# Editing a nanobody against an actinomycete carrier domain

A serine at the start of a helix, just past a loop of two glycines and a histidine, is the landmark of this target, a carrier domain-containing protein from Actinomycetes. In carrier domains, a serine in this setting typically bears the phosphopantetheine arm.

Target sequence: MQVSGTDDGGIRPADPSEVERSLVEWLRDELEDPDITGGDNFLDIGGHSLTFAKLNQHLSDSFGAALDMKTTYEEPLDVAVTRIKPVESATPTTR

Starting nanobody (VHH) sequence: EVQLVESGGGVVQPGGSLRLSCAASGFTLGEHEIYWYRQAAGIERELIANINIIGRIYYVDSVKGRFTISRDNSENTMYLQMNSLRAEDTGLYYCASLRIVFTGDDGELLDYWGQGTLVTVSS

Predicted structure:
């Protein structure tokens, strides 16, 4: 049964590789560093709490999801993406 | 009660130096990330230097080698030493101090910002 009107609102869970690509592109622009890759660590590339908040706003807007700050600070970005969580029980767009 | 108070701005000749200070009160600065930003007229505010929570120091290319960010925990104060100043360094400089506080898996951002101090580099 594929009634997309199920309680998920039609929003699919994001593919981790799509999230990683978007995250890396966003960071390259924000930190003005074209060499950033998914294998880098957020703090090592110069990330800080303001960067993290803006990044999570971007991911929330784009994917309905947010990074765990502890994992993002301690692990490579590609690992942090695998630990991404849906933003609380936020209701999808009503459509 | 909670404040960042900036000082050290002023008018200086090209090639000169200034040291900006940002004194924190009402909280312990040493547990925070620290930042210096500047804003020239008509331009978006630019991060120019920071120390993140693991002590990684960042400078934008335009100030690297000329500016030095630091923190003195005994004075609860952060600094920006600016040397070899140029006309393009003119702008409003402000400091910020940020800390995330975790309650379980959730984080709350505590951010404090100064009001800014004007730096004018002119002959």
């Amino acid at each position: 049964m594929q009634v997309s009107g199920t309680d998920d609102g039609g929003i699919r869970p994001a593919d981790p590789s799509e999230v990683e690509r978007s995250l890396v592109e966003w960071l390259r622009d924000e930190l003005e560093d074209p060499d950033i890759t998914g294998g880098d660590n957020f703090l090592d590339i110069g990330g800080h709490s303001l960067t993290f908040a803006k990044l999570n706003q971007h991911l929330s807007d784009s994917f309905g999801a947010a990074l765990d700050m502890k994992t993002t600070y301690e692990e490579p970005l590609d690992v942090a993406v695998t630990r991404i969580k849906p933003v609380e029980s936020a209701t999808p767009t009503t459509r | 009660e909670v404040q960042l108070v900036e000082s050290g701005g002023g008018v200086v000749q090209p090639g000169g130096s200034l040291r900006l200070s940002c004194a924190a009160s009402g909280f312990t600065l040493g547990e925070h990330e620290i930042y210096w930003y500047r804003q020239a007229a008509g331009i978006e505010r630019e991060l120019i230097a920071n120390i993140n929570i693991i002590g990684r120091i960042y400078y934008v290319d335009s100030v690297k080698g000329r500016f030095t960010i630091s923190r003195d925990n005994s004075e609860n104060t952060m600094y920006l030493q600016m040397n070899s100043l140029r006309a393009e360094d003119t702008g409003l400089y402000y400091c910020a101090s940020l800390r995330i506080v975790f309650t379980g898996d959730d984080g709350e951002l505590l951010d404090y910002w100064g009001q800014g101090t004007l730096v004018t580099v002119s002959s």

Every structure described here, and every gain, loss or lack of change, was estimated by computation rather than measured. Residues are numbered sequentially along each chain, not by an antibody scheme. Each variant was made from, and compared with, the best design up to that point, called the reference. The first reference was the starting nanobody, which could not be placed on the target with confidence.

## Variant 1: N52D and I53L

The CDR2 edits N52D and I53L were predicted to be damaging. One turned a neutral amide into a negative carboxylate, and the other moved the branch point of a hydrophobic side chain. Neither design had a reliable pose, so contacts could not explain the result.

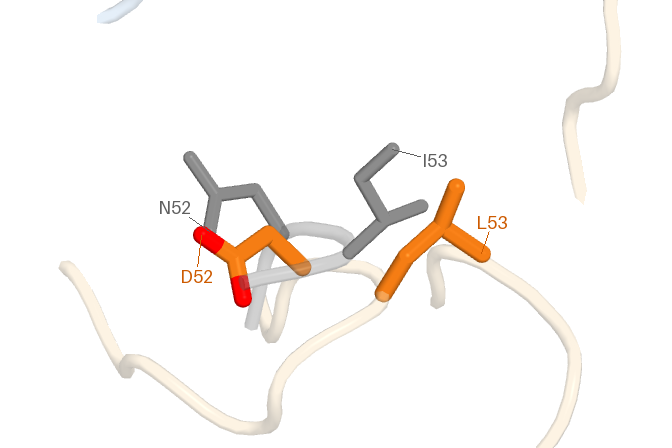
N52D and I53L, with the old binder laid onto the new pose, old side chains in gray and new ones in orange; target residues, blue in these close-ups, are too distant to appear here. Only one of the repeated predictions is pictured each time, with dashes for its possible hydrogen bonds; the text follows the consensus of the predictions, so the two can differ.

## Variant 2: Y35H and N52W

Combining Y35H in CDR1 with N52W in CDR2 was expected to hurt. A smaller ring replaced the tyrosine, and a bulky indole replaced the compact asparagine. The nanobody's placement remained uncertain, leaving no structural explanation.

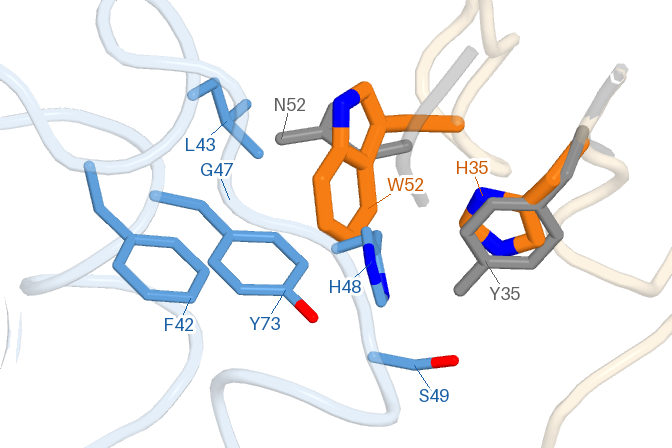
Y35H and N52W near target F42, L43, G47, H48, S49 and Y73, with the old binder laid onto the new pose.

## Variant 3: Y35L and L98W

Y35L in CDR1 and L98W in CDR3 were together predicted to be damaging. They removed an aromatic side chain from one loop and added a larger one to another, without producing a dependable pose to interpret. The starting design remained the reference.

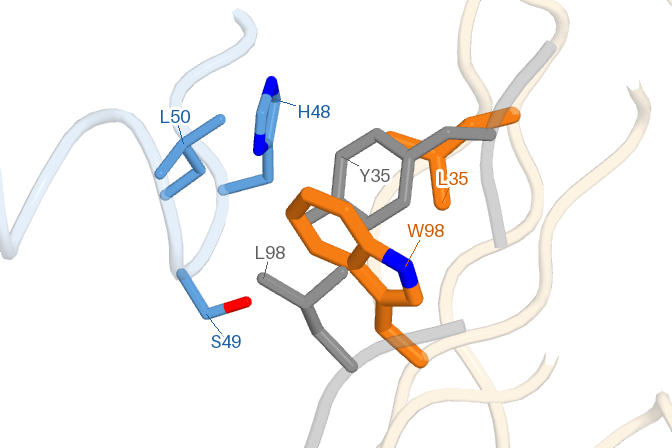
Y35L and L98W beside target H48, S49 and L50.

## Variant 4: L98I

With L98I alone in CDR3, the modelled interface improved greatly. The nanobody now took a confident pose, in which its I98 rested against L50 on a target helix.

Leucine and isoleucine are equal in size and similarly hydrophobic, but isoleucine branches at the beta carbon, next to the backbone. The gain therefore probably came from shape, through a closer fit to target L50 or a steadier base for CDR3. L98I was carried forward.

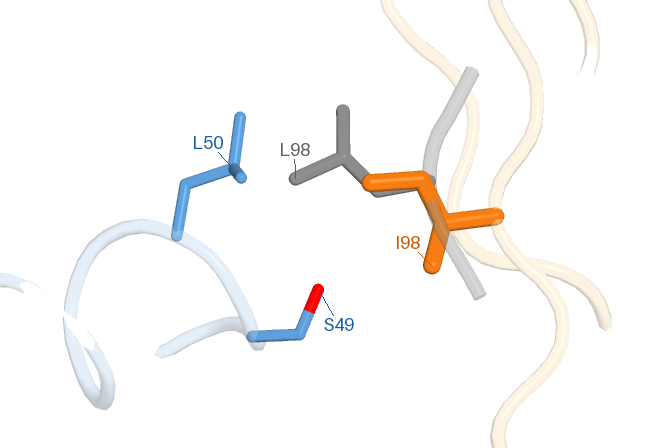
L98I beside target S49 and L50.

## Variant 5: I54F and D105G

I54F in CDR2 and D105G in CDR3 were expected to hurt badly. In the reference, binder I54 lay against target L43 and D44, while binder D105 formed a salt bridge with target R83 and backbone hydrogen bonds with target M69 and K70.

The variant could no longer be placed reliably. Glycine may have loosened the hydrogen-bonded stretch of CDR3, or the phenyl ring may have fitted poorly, but the effects could not be separated.

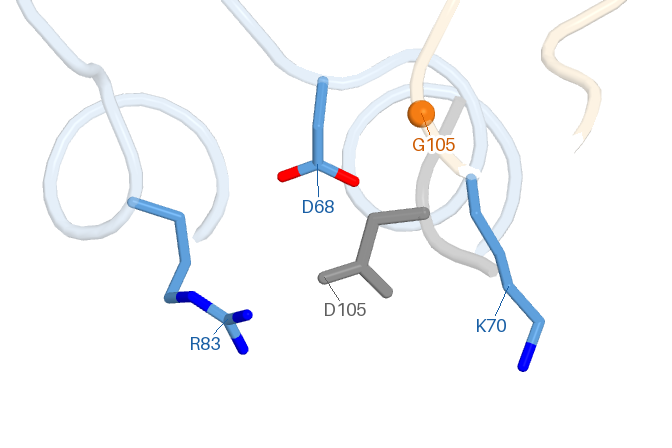
D105G near target D68, K70 and R83, with the variant laid onto the earlier design's pose.

## Variant 6: D105Y and L110Y

The CDR3 pair D105Y and L110Y was predicted to be advantageous. Binder D105 had held its negative charge close to that of target D68. Tyrosine gave up the salt bridge to target R83, but lay against target D68 and K70 and preserved the backbone bonds to target M69 and K70.

Relief of charge repulsion and added packing plausibly outweighed the lost bridge. Binder position 110 made no lasting target contact before or after, although an indirect contribution remained possible. Both edits entered the reference.

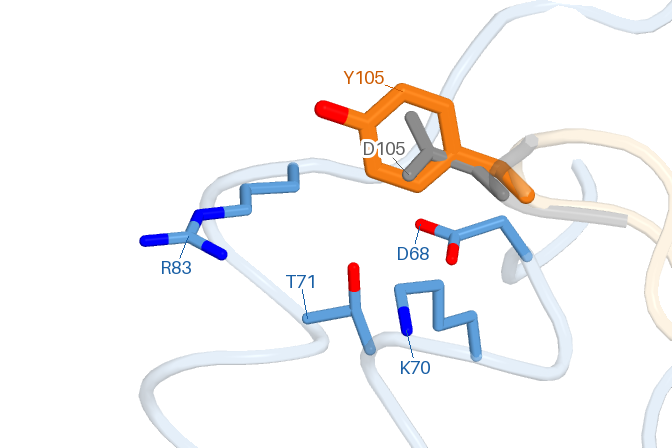
D105Y among target D68, K70, T71 and R83.

## Variant 7: Y58A and I100V

The modelled interface improved with Y58A in CDR2 and I100V in CDR3. Binder I100 had touched target Y73, whereas the shorter valine met target M69. Binder position 58 had no persistent contact in either form, and binder N50 lost its packing against target H48.

Valine may have suited the space beside the methionine better, but neither edit was tested alone. Both were kept.

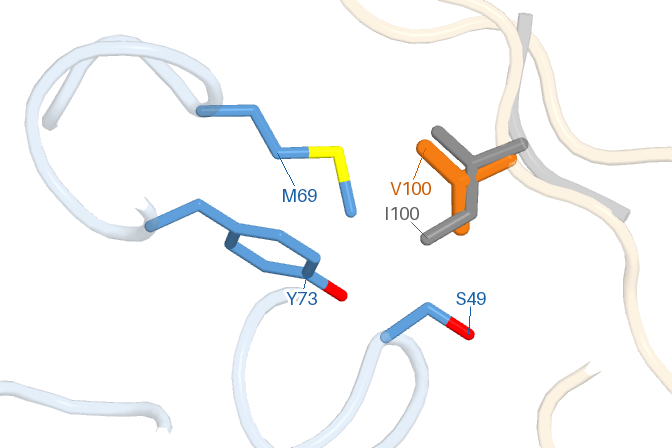
I100V with target S49, M69 and Y73.

## Variant 8: I54F and I98L

When I54F in CDR2 was paired with the CDR3 reversion I98L, the modelled interface deteriorated sharply. Binder F54 still reached target L43 and D44, but L98 only grazed target S49 and L50. The pose shifted, separating binder I53 from target Y73 and costing target M69 both its packing with binder L109 and its backbone bond to binder Y105.

The looser contact agreed with the preference for isoleucine seen in variant 4, though I54F may have shared the blame.

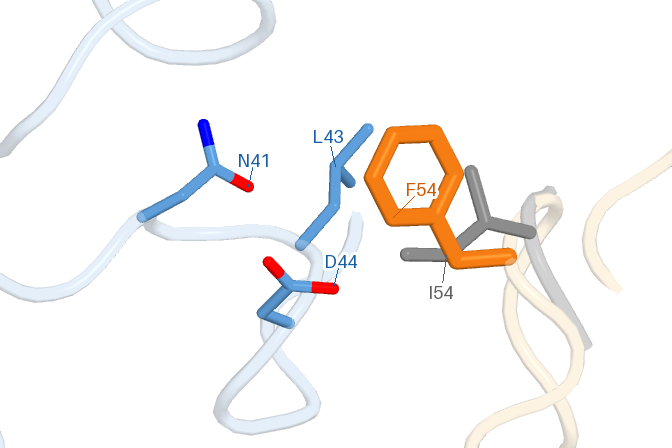
I54F beside target N41, L43 and D44.

## Variant 9: F102V

On its own, F102V in CDR3 was predicted to be highly damaging. Valine touched the same helical target residues as phenylalanine, namely M69, K70 and Y73, but its surroundings changed. Binder E33 lost its hydrogen bond to target Y73. Binder Y105 left target K70 and met target A66 and L67, while binder G104 took over the backbone bond to K70.

A short, beta-branched side chain probably filled this space poorly and made the loop rearrange. Keeping the same neighbours did not ensure the same fit.

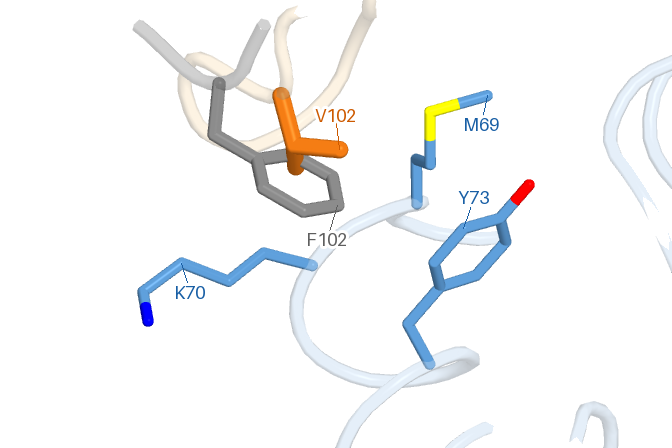
F102V against target M69, K70 and Y73.

## Variant 10: E33L and N52M

E33L in CDR1 and N52M in CDR2 were expected to hurt severely. Binder E33 had hydrogen-bonded to the backbone and side chain of target S49, the landmark serine, and to target Y73. Binder N52 had bonded to the backbone of target L43 and G47.

The nanobody adopted a different pose, with its L33 on target L43 and its M52 on target D44. Hydrophobic side chains could not reproduce those directional bonds, which had probably helped set its orientation.

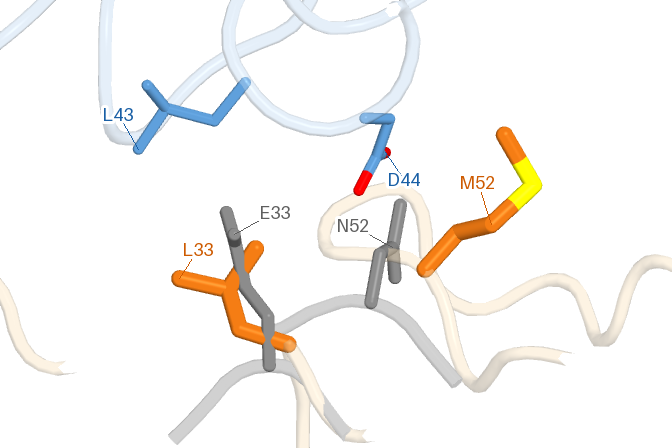
E33L and N52M near target L43 and D44, with the old binder laid onto the new pose.

## Variant 11: I54W and R56Y

The modelled interface deteriorated greatly with I54W and R56Y in CDR2. Binder R56 had engaged target D44 through a salt bridge and a hydrogen bond to its backbone, alongside the packing of binder I54.

In the altered pose, binder W54 met target S49, F52 and M69, while binder Y56 lay on target M69, K70 and Y73 and bonded to target E74. These new contacts apparently did not make up for the lost charge pairing and fit around target D44.

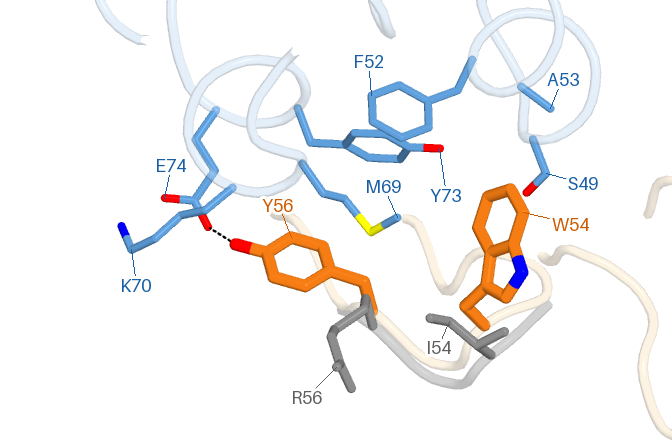
I54W and R56Y near target S49, F52, M69, K70, Y73 and E74, with the old binder laid onto the new pose.

## Variant 12: F102I and L109V

The CDR3 edits F102I and L109V were predicted to be very damaging. Both original side chains had covered target M69, and neither replacement did. Binder I102 retained target K70 and Y73, V109 merely brushed target S49, and binder Y105 lost its hold on target K70. Shrinking both residues likely left the hydrophobic methionine poorly enclosed.

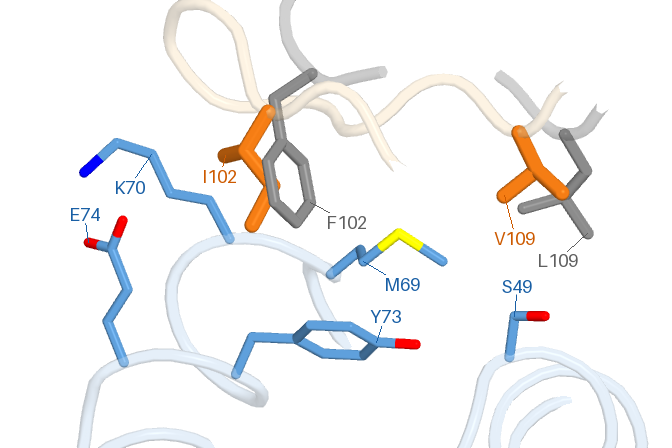
F102I and L109V with target S49, M69, K70, Y73 and E74.

## Variant 13: Y35R and N52D

Y35R in CDR1 with N52D in CDR2 was expected to hurt greatly. Binder Y35 had hydrogen-bonded to target H48 and rested against both it and target L50, but the variant had no trustworthy pose.

Arginine was probably a poor substitute for that ring. Aspartate, unlike asparagine, also lacked a side-chain donor for the target's backbone carbonyls around L43 and G47. Either change could have caused the loss.

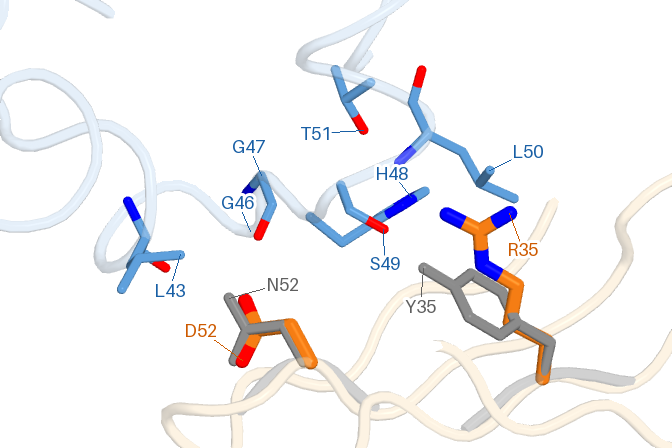
Y35R and N52D near target L43, G47, H48 and L50, with the variant laid onto the earlier design's pose.

## Variant 14: E33V and Y105Q

Together, E33V in CDR1 and Y105Q in CDR3 were predicted to be severely damaging, and the pose became uncertain. Valine could not supply glutamate's hydrogen bonds to target S49 and Y73, and glutamine offered no ring to lay against target D68 and K70. Both losses may have mattered.

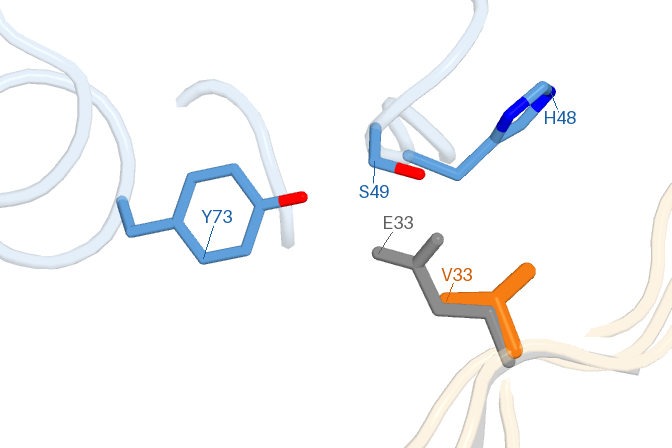
E33V near target H48, S49 and Y73, with the variant laid onto the earlier design's pose.

## Variant 15: E33Y

The single CDR1 edit E33Y was expected to hurt badly. It was enough to leave the nanobody without a reliable placement. Although tyrosine can form hydrogen bonds, its bulky, neutral side chain presumably could not mimic a carboxylate at target S49, where the start of a helix would tend to welcome negative charge. This reading also fitted the variants with leucine or valine here.

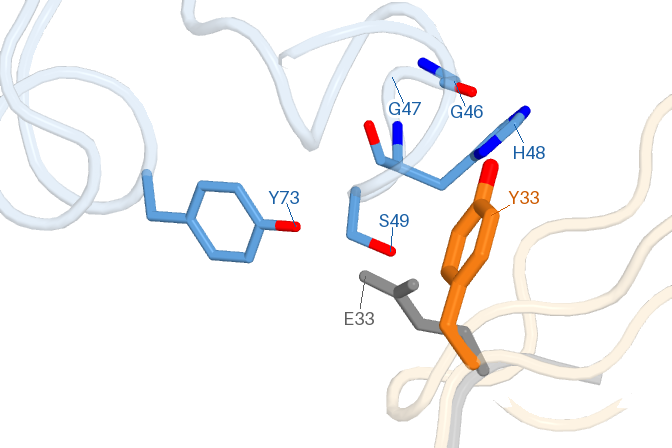
E33Y near target G46, G47, H48, S49 and Y73, with the variant laid onto the earlier design's pose.

## Variant 16: N50Y and F102L

N50Y in CDR2 and F102L in CDR3 were predicted to be tolerated, with essentially no net change. Binder N50 had scarcely reached target G46 and H48, whereas tyrosine packed against both and bonded to the glycine's backbone. Binder L102 kept contact with target M69, K70 and Y73. Binder Y105 traded target K70 for hydrogen bonds with target A66, D68 and K85, and binder I53 parted from target Y73.

Leucine may have replaced phenylalanine better than the beta-branched residues did, or N50Y may have offset a loss. Since binder Y105 also left target K70 here, that change alone seemed unlikely to explain variants 9 and 12. Neither edit was kept.

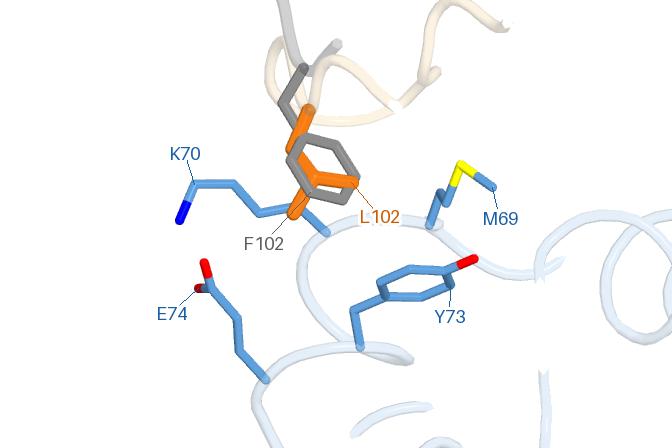
F102L with target M69, K70, Y73 and E74.

## The final design

Variant 7 was the best overall, carrying Y58A, L98I, I100V, D105Y and L110Y. Its modelled interface was confident, and it was predicted to be far better than the starting design.

Final sequence: EVQLVESGGGVVQPGGSLRLSCAASGFTLGEHEIYWYRQAAGIERELIANINIIGRIAYVDSVKGRFTISRDNSENTMYLQMNSLRAEDTGLYYCASIRVVFTGYDGELYDYWGQGTLVTVSS

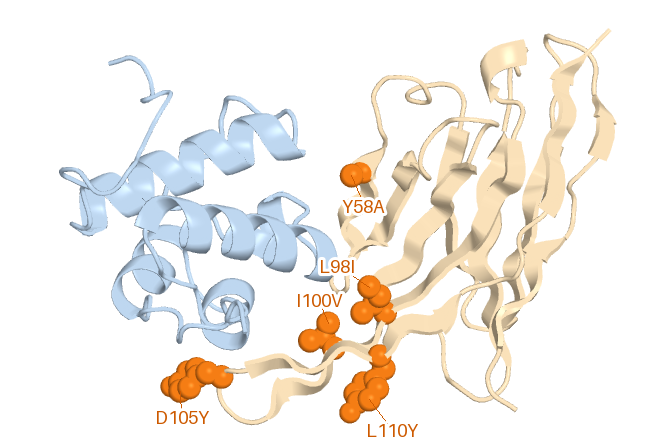
The whole final complex, with the target in pale blue, the binder in pale orange and side chains that differ from the start as orange spheres.

## What this target wants from a binder

The predictions favored a precise polar centre: binder E33 bonding to target S49 and Y73, binder Y35 against target H48, and binder N52 bonding to the target backbone at L43 and G47. Nearby, they favored binder I53 and I54 over target L43 and a positive R56 facing target D44. Of these binder positions, only 33 was tested alone. Framework D61 and K64, both near target E32, were never varied.

In CDR3, the predictions favored hydrophobic side chains of the matching shape, most clearly isoleucine at binder position 98 against target L50. Binder V100, F102 and L109 surrounded target M69, with leucine at 102 tolerated alongside N50Y. Near target D68, a neutral tyrosine at binder position 105 was preferred to aspartate, at least in company with L110Y.

The predictions argued against replacing the binder's glutamate at 33, restoring leucine at 98 or placing smaller beta-branched residues at 102. On the less direct evidence of paired edits, they also disfavored large aromatics at 54 and giving up the polar contacts of Y35, N52 and R56.